# Reshaping a minibinder against a NIPSNAP domain-containing protein

The target, a NIPSNAP domain-containing protein from an unclassified Mesorhizobium: MTGVVVIQIHHLRSGAEADFAGNFETDAVPVLIGASGRLLGAFITEHAENSFPRLPVRLSENVFIAVTGFDSPEAHASYEAAVAASPQWQAADVTWRTETLRLTPTSQSLLR

The starting minibinder, 79 residues long: SDEELKELVIIAIAVLYGVESEEELEEFAEEVEEEGFDLEEIAEAVAPGLEERRRLTGSSMIYTDAEILKLWREYAANQ

Structure prediction before any mutation:
Amino acid sequence: MTGVVVIQIHHLRSGAEADFAGNFETDAVPVLIGASGRLLGAFITEHAENSFPRLPVRLSENVFIAVTGFDSPEAHASYEAAVAASPQWQAADVTWRTETLRLTPTSQSLLR
Amino acid sequence: SDEELKELVIIAIAVLYGVESEEELEEFAEEVEEEGFDLEEIAEAVAPGLEERRRLTGSSMIYTDAEILKLWREYAANQ
């Protein structure tokens, strides 16, 4: 994989998790594909107990995490612009914080 | 593919542990190694359960932290 991997962490209001996930699949994924992006996967919190390795987990947070891949940083920027312009995808109504982490080739090597 | 799913597992675990930057990802990798685990080995142990879940749910690519942590706990219990 020679492109970029982008991790986007949406912090949600409690109770919005399932609707946000459904809306993401319906409204955001087509925009992602249209920008030549790939959905590697997505995760939503259910506040599972964590006993391993006794490190902190996002137990008090309600997050939806999207992991996407792009051939270039420019393709990622096009996706972000298209999402911001989309009348269908309105993440801001239920999110109170969003972080975006774009992994470099060096950071991606830690995943091997 | 199998490799993409393994990468996804590692990313998911890191973000569930609060990683929000590349620096924190490096720190996370070090902490896991200090506990005596190999991230690649963990991914190999967890990814098959996620693949089966994907198959059973019609190939949905949306998972929960409970599913990932349960599979990881089962792996750790068999160390």

The site was a largely hydrophobic sheet, including target Ile7, Phe43, Ile65 and Val67, bordered by a long loop carrying Phe52, Leu55 and Arg58. The binder laid its first helix across the sheet and paired a short strand with the backbone of target Ala42 and Ile44.

All structures and binding outcomes here were computed rather than measured. Every replacement was made in the binder, starting from the best design so far, the incumbent.

## Mutant 1

This mutant had tyrosine in place of Leu8, phenylalanine in place of Leu16 and tryptophan in place of Glu20. Leu8 had rested on the sheet around target Phe43, while target Arg58 bonded to Leu16's backbone and formed a salt bridge with Glu20. Scored against the target, it showed a predicted loss in affinity. No reliable pose emerged, perhaps because the larger rings together crowded the interface.

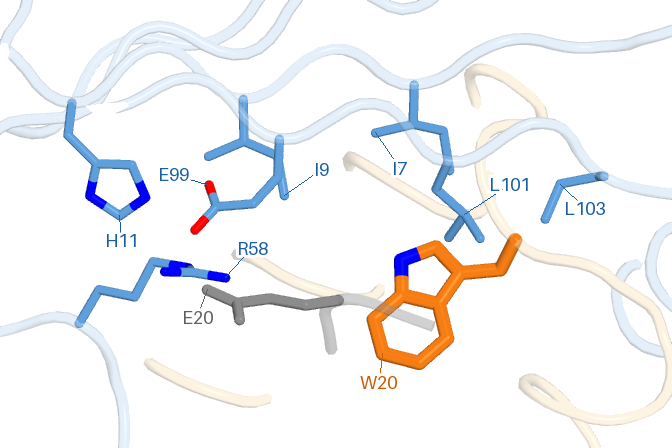
Tryptophan (orange) in place of Glu20 (gray), laid onto the earlier pose, with target Arg58 and Glu99 (blue). In every panel, a dashed line is a polar contact in that particular model; a bond that most other predictions lack is treated as absent in the text.

## Mutant 2

Next came tyrosine in place of Val15, valine in place of Tyr17 and isoleucine in place of Ala76. The originals had touched, respectively, the target's sheet isoleucines, Leu55 to Val57, and Phe52. What these replacements did, basically, was reduce predicted binding. The pose was uncertain, but tyrosine may have been too large for valine's space.

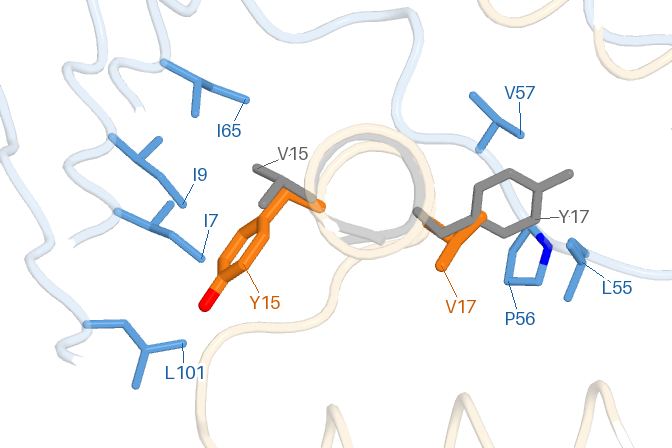
Tyrosine in place of Val15 and valine in place of Tyr17, with target Ile9, Leu55 and Ile65.

## Mutant 3

Valine went in place of Leu16, lysine in place of Glu26 and threonine in place of Glu31. Leu16 had bonded to target Arg58, and the second-helix glutamates had touched target Leu110 and Leu55. The computed effect on binding was unfavorable. Without a dependable pose, the cause stayed unclear.

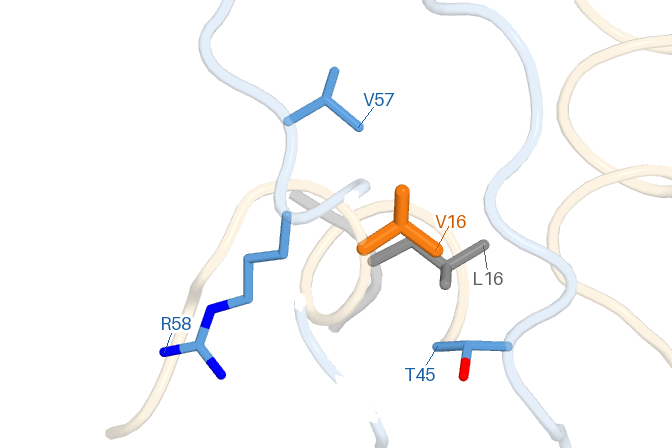
Valine in place of Leu16, with target Thr45, Val57 and Arg58.

## Mutant 4

Here phenylalanine stood in place of both Leu25 and Tyr63, and glycine in place of Ala66. Leu25 had met target Ser107, the strand's Tyr63 had leaned on target Phe43, and Ala66 had grazed the target loop. Judged against the incumbent, the modelled hold was neither firmer nor looser, so the starting design stayed. Phe25 reached target Ile7, Leu103 and Leu111. Phe63 kept the tyrosine's contacts, suggesting that the hydroxyl was dispensable.

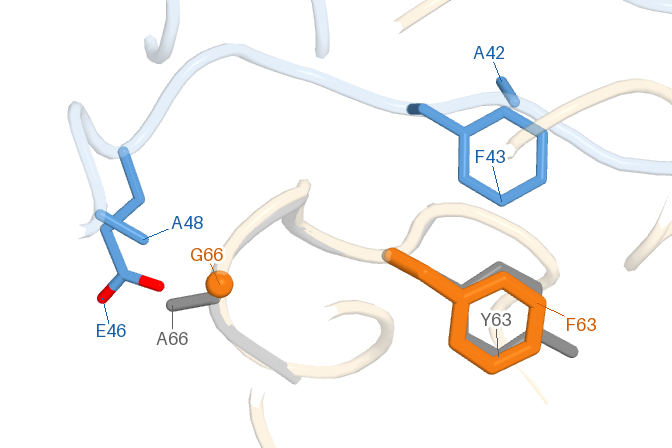
Phenylalanine in place of Tyr63 and glycine in place of Ala66, with target Phe43 and Glu46.

## Mutant 5

The loop after the first helix received alanine in place of Val19 and proline in place of Glu20. Val19 had brushed target Ile9 and Arg58, Glu20's salt-bridge partner. In silico, affinity declined steeply relative to the incumbent. The binder could not be placed reliably; proline removed a charge and may have distorted the loop.

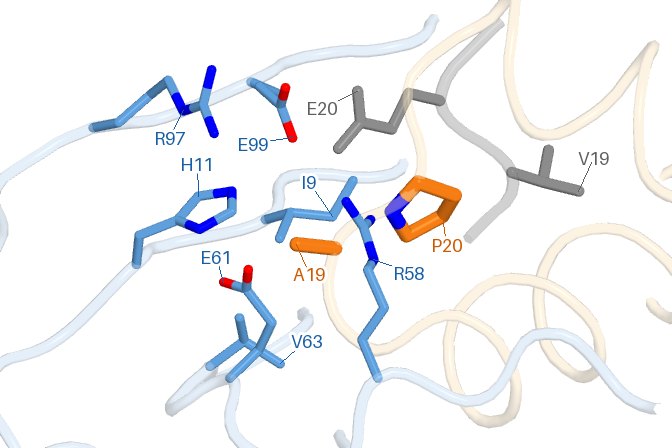
Alanine in place of Val19 and proline in place of Glu20, with target Ile9 and Arg58.

## Mutant 6

This mutant carried glycine in place of Phe37, which had lain against target Phe52, and leucine in place of Ala66, which had skimmed target Glu46 and Ala48. The outcome was a predicted loss of binding, with no settled pose. Either losing the ring or crowding the target loop could have been responsible.

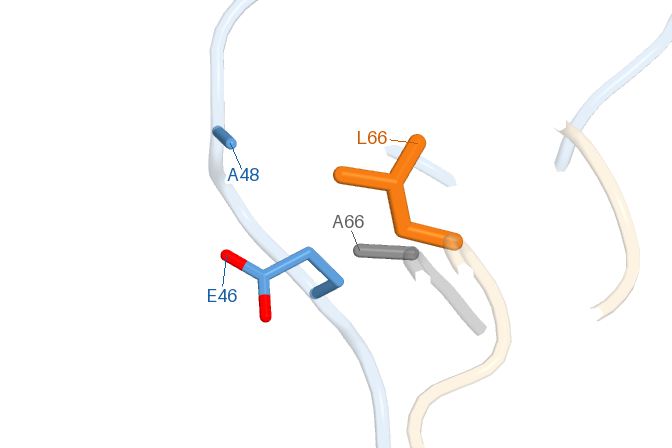
Leucine in place of Ala66, with target Glu46 and Ala48.

## Mutant 7

Phenylalanine went in place of Leu16, leucine in place of Ile68 and asparagine in place of Arg73. Leu16 had offered only its backbone bond to target Arg58; in the fourth helix, Ile68 had touched target Phe43 and Arg73 had hydrogen-bonded to target Ser51. Scored against the target, the mutant showed a predicted gain in affinity and became the incumbent.

Those contacts survived, and Phe16 also reached target Phe43 and Ile65. Its ring plausibly covered hydrophobic surface that leucine had missed, though its contribution was not isolated, and it had not rescued mutant 1.

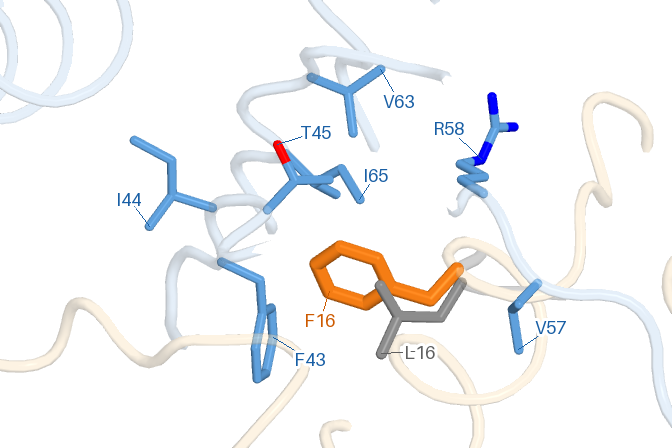
Phenylalanine in place of Leu16, with target Phe43, Arg58 and Ile65.

## Mutant 8

Methionine stood in place of Ile10 and glutamine in place of Phe37, which had touched target Leu111 and Phe52, respectively. What the pair did was reduce predicted binding. Met10 found no steady partner and Gln37 only grazed target Phe52, so lost hydrophobic packing was the likely cost.

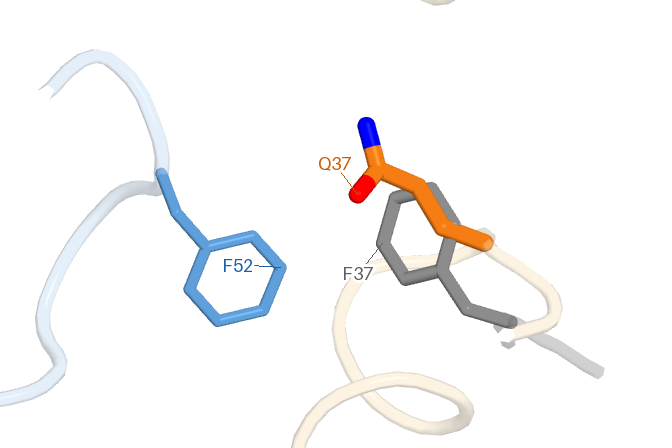
Glutamine in place of Phe37, with target Phe52.

## Mutant 9

Next were isoleucine in place of Tyr17, which had covered target Leu55 and Pro56, and histidine in place of Ser60, which had just reached target Glu25. The computed effect on binding was strongly unfavorable, and the pose was unresolved. A β-branched residue at 17, as in mutant 2, may have suited the helix poorly.

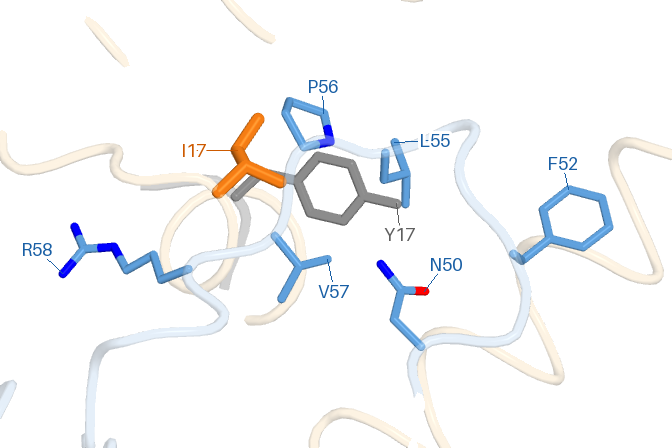
Isoleucine in place of Tyr17, with target Leu55 and Pro56.

## Mutant 10

Alanine went in place of Leu8 and leucine in place of Glu20. Leu8 had nestled among target Leu40, Gly41, Phe43 and Val67, while Glu20 had paired with target Arg58. Against the incumbent, the modelled hold was far looser. No trustworthy pose remained, but alanine probably left a hollow, and leucine could form no salt bridge.

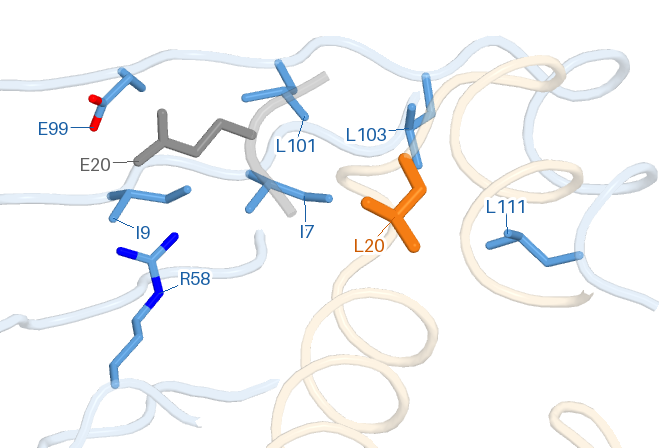
Leucine in place of Glu20, laid onto the earlier pose, with target Arg58 and Glu99.

## Mutant 11

This mutant had lysine in place of Glu7, salt-bridged to target Arg112, and alanine in place of Gly18, lightly touching target Arg58. In silico, affinity fell far below the incumbent's, without a clear pose. Charge repulsion was a plausible cause, as was strain in a turn suited to glycine.

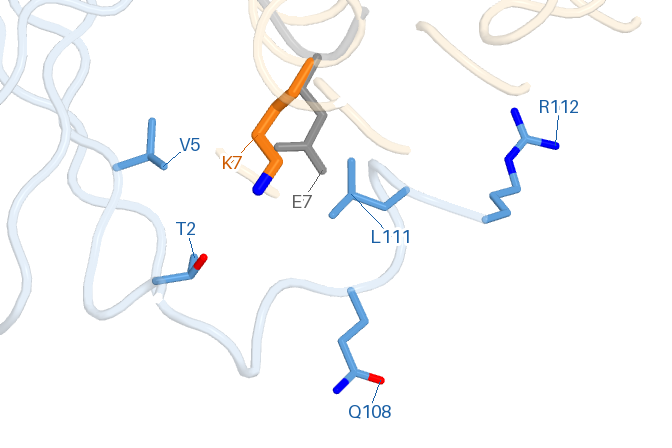
Lysine in place of Glu7, with target Leu111 and Arg112.

## Mutant 12

Lysine in place of Glu7 returned, with isoleucine in place of Leu8 and alanine in place of Ile62. Glu7 had paired with target Arg112, Leu8 had sat on the sheet, and Ile62 had touched target Ala21, Glu25 and Phe64. The outcome was a large predicted loss of binding. Placement was uncertain; the helix and strand anchors may have weakened together.

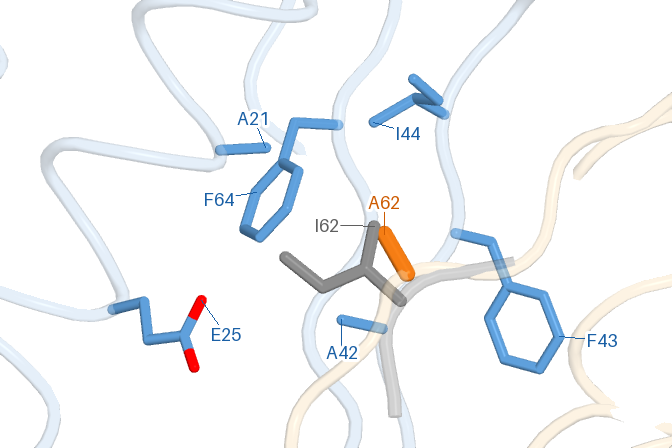
Alanine in place of Ile62, with target Ala21, Glu25 and Phe64.

## Mutant 13

Glutamate stood in place of Val19, which had brushed target Ile9 and Arg58, and leucine in place of Ala66, now resting on target Glu46. Scored against the target, the mutant showed a large predicted loss in affinity and no convincing pose. As in mutant 6, leucine may have been too bulky, though the added charge could also have mattered.

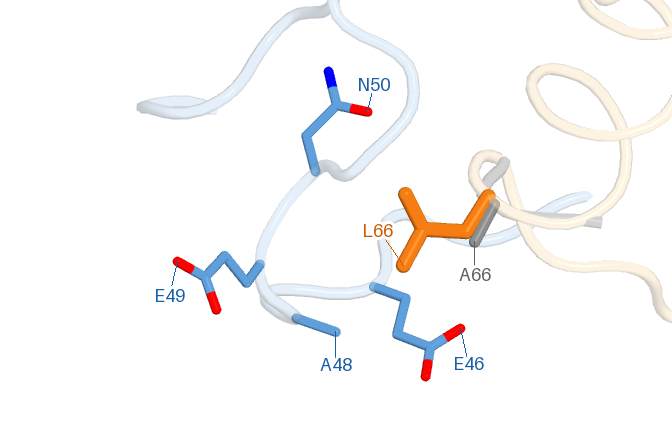
Leucine in place of Ala66, with target Glu46, Ala48 and Asn50.

## Mutant 14

Lysine went in place of Glu26, glycine in place of Met61 and leucine in place of Tyr63. These had touched, respectively, target Leu110, Leu39 to Gly41, and Phe43. What the three did, basically, was cut predicted binding sharply. With no reliable pose, I could only suspect that a flexible glycine and a missing ring had undermined the strand pairing.

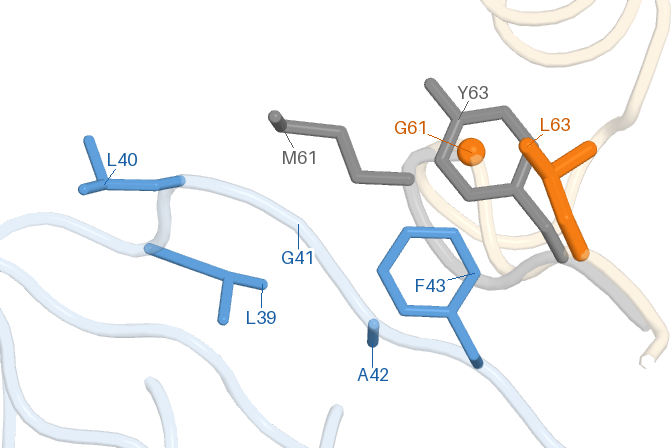
Glycine in place of Met61 and leucine in place of Tyr63, with target Leu39 to Phe43.

## Mutant 15

Isoleucine went in place of Phe16, Tyr17 and Tyr63. Phe16 and Tyr63 had both contacted target Phe43, and Tyr17 had covered target Leu55 and Pro56. The computed effect on binding was heavily unfavorable, leaving the pose undefined. Compact, branched side chains probably could not span the surface the rings had covered.

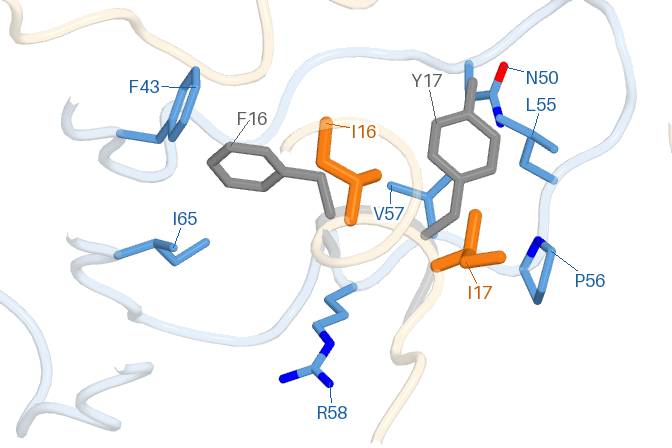
Isoleucine in place of Phe16 and Tyr17, with target Phe43, Leu55 and Pro56.

## Mutant 16

This mutant carried valine in place of Leu68, which had touched target Phe43, and arginine in place of Asn73, which had bonded to target Ser51. Judged against the incumbent, its modelled hold was looser. Both contacts persisted, so they did not explain the decline. The result hinted that the fourth-helix replacements had contributed in mutant 7.

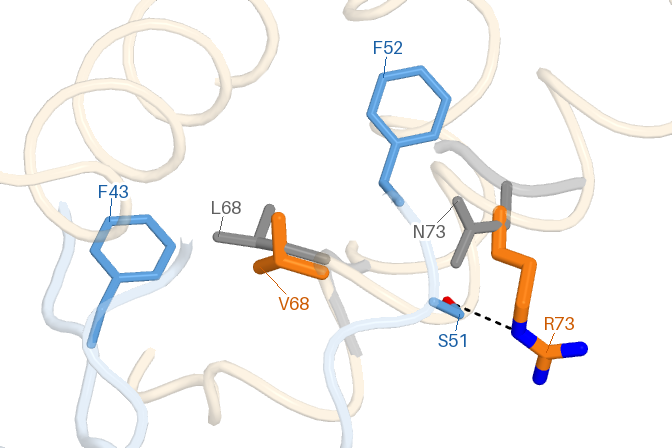
Valine in place of Leu68 and arginine in place of Asn73, with target Phe43 and Ser51.

## Mutant 17

Arginine stood in place of Tyr17, which had lain on target Leu55 and Pro56, and phenylalanine in place of Leu25, by then touching target Leu111. In silico, affinity improved over the incumbent, and both replacements were carried forward.

Arg17 still touched target Leu55, while Phe25 spread across target Ser107, Leu110 and Leu111. The broader packing may have helped, although mutant 4 had included Phe25 without a net gain. Arginine, long and comfortable in helices, perhaps fitted where valine and isoleucine had not.

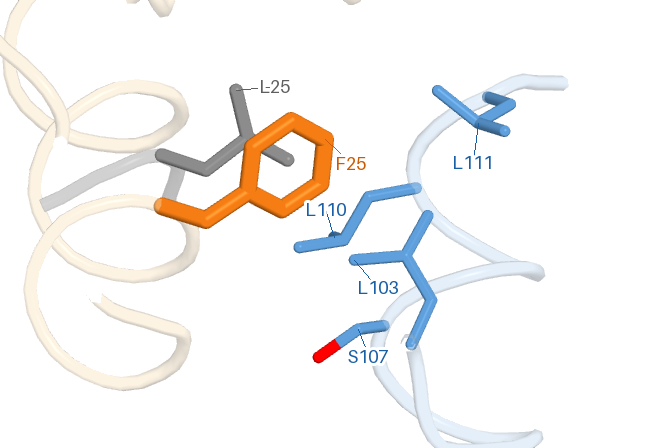
Phenylalanine in place of Leu25, with target Ser107, Leu110 and Leu111.

## Mutant 18

Serine went in place of Asp2, which had no lasting target contact, and leucine in place of Ala76, which had touched target Phe52. The outcome was a predicted gain in binding, making this the incumbent.

Neither new residue touched the target steadily, so their contacts offered no explanation. Elsewhere, binder Ile13 and Arg17 engaged target Pro56 and binder Phe16 reached target Val63, while some other first-helix contacts lapsed. The binder may have settled differently on the site.

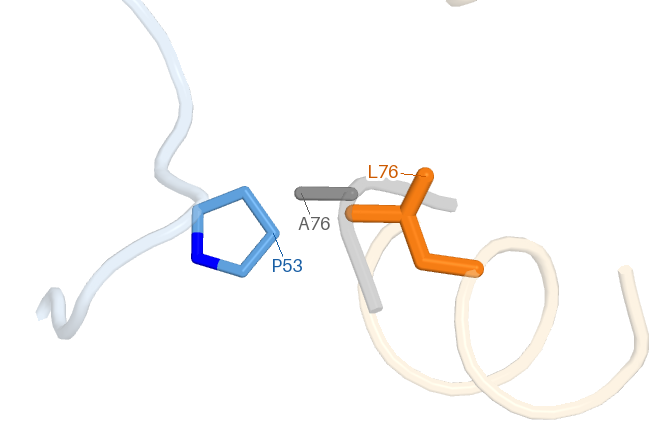
Leucine in place of Ala76, the old binder laid onto the new pose, with target Pro53.

## The final design

Mutant 18 was the best overall, with predicted binding far better than at the start. It carried Ser2, Phe16, Arg17, Phe25, Leu68, Asn73 and Leu76.

Its sequence: SSEELKELVIIAIAVFRGVESEEEFEEFAEEVEEEGFDLEEIAEAVAPGLEERRRLTGSSMIYTDAELLKLWNEYLANQ

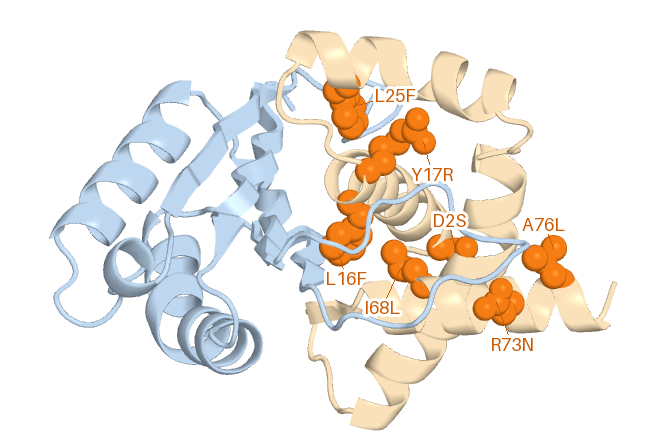
The final complex, target pale blue and binder pale orange, with side chains that differ from the start as orange spheres.

## What this target wants

The predictions favored hydrophobic cover for the target's sheet, especially around its Phe43. Binder Leu8, Ile11, a compact Val15 and an aromatic Phe16 supplied it, joined by Phe25 and Leu68. They also favored backbone pairing from binder Met61, Tyr63 and Asp65 to target Ala42 and Ile44, with a substantial hydrophobic side chain at binder position 62 and a ring at 63. Along the target's long loop, the favored binder residues were Phe37 and arginine or tyrosine at 17.

Because replacements always came in groups, the cautions remain inferences. In the binder, the predictions argued against β-branching at 16 and 17, valine at 68, bulk at 15 or 66, lysine at 7 or 26, trimming Met61 or Ile62, and replacing Leu8 or the loop from Gly18 to Glu20.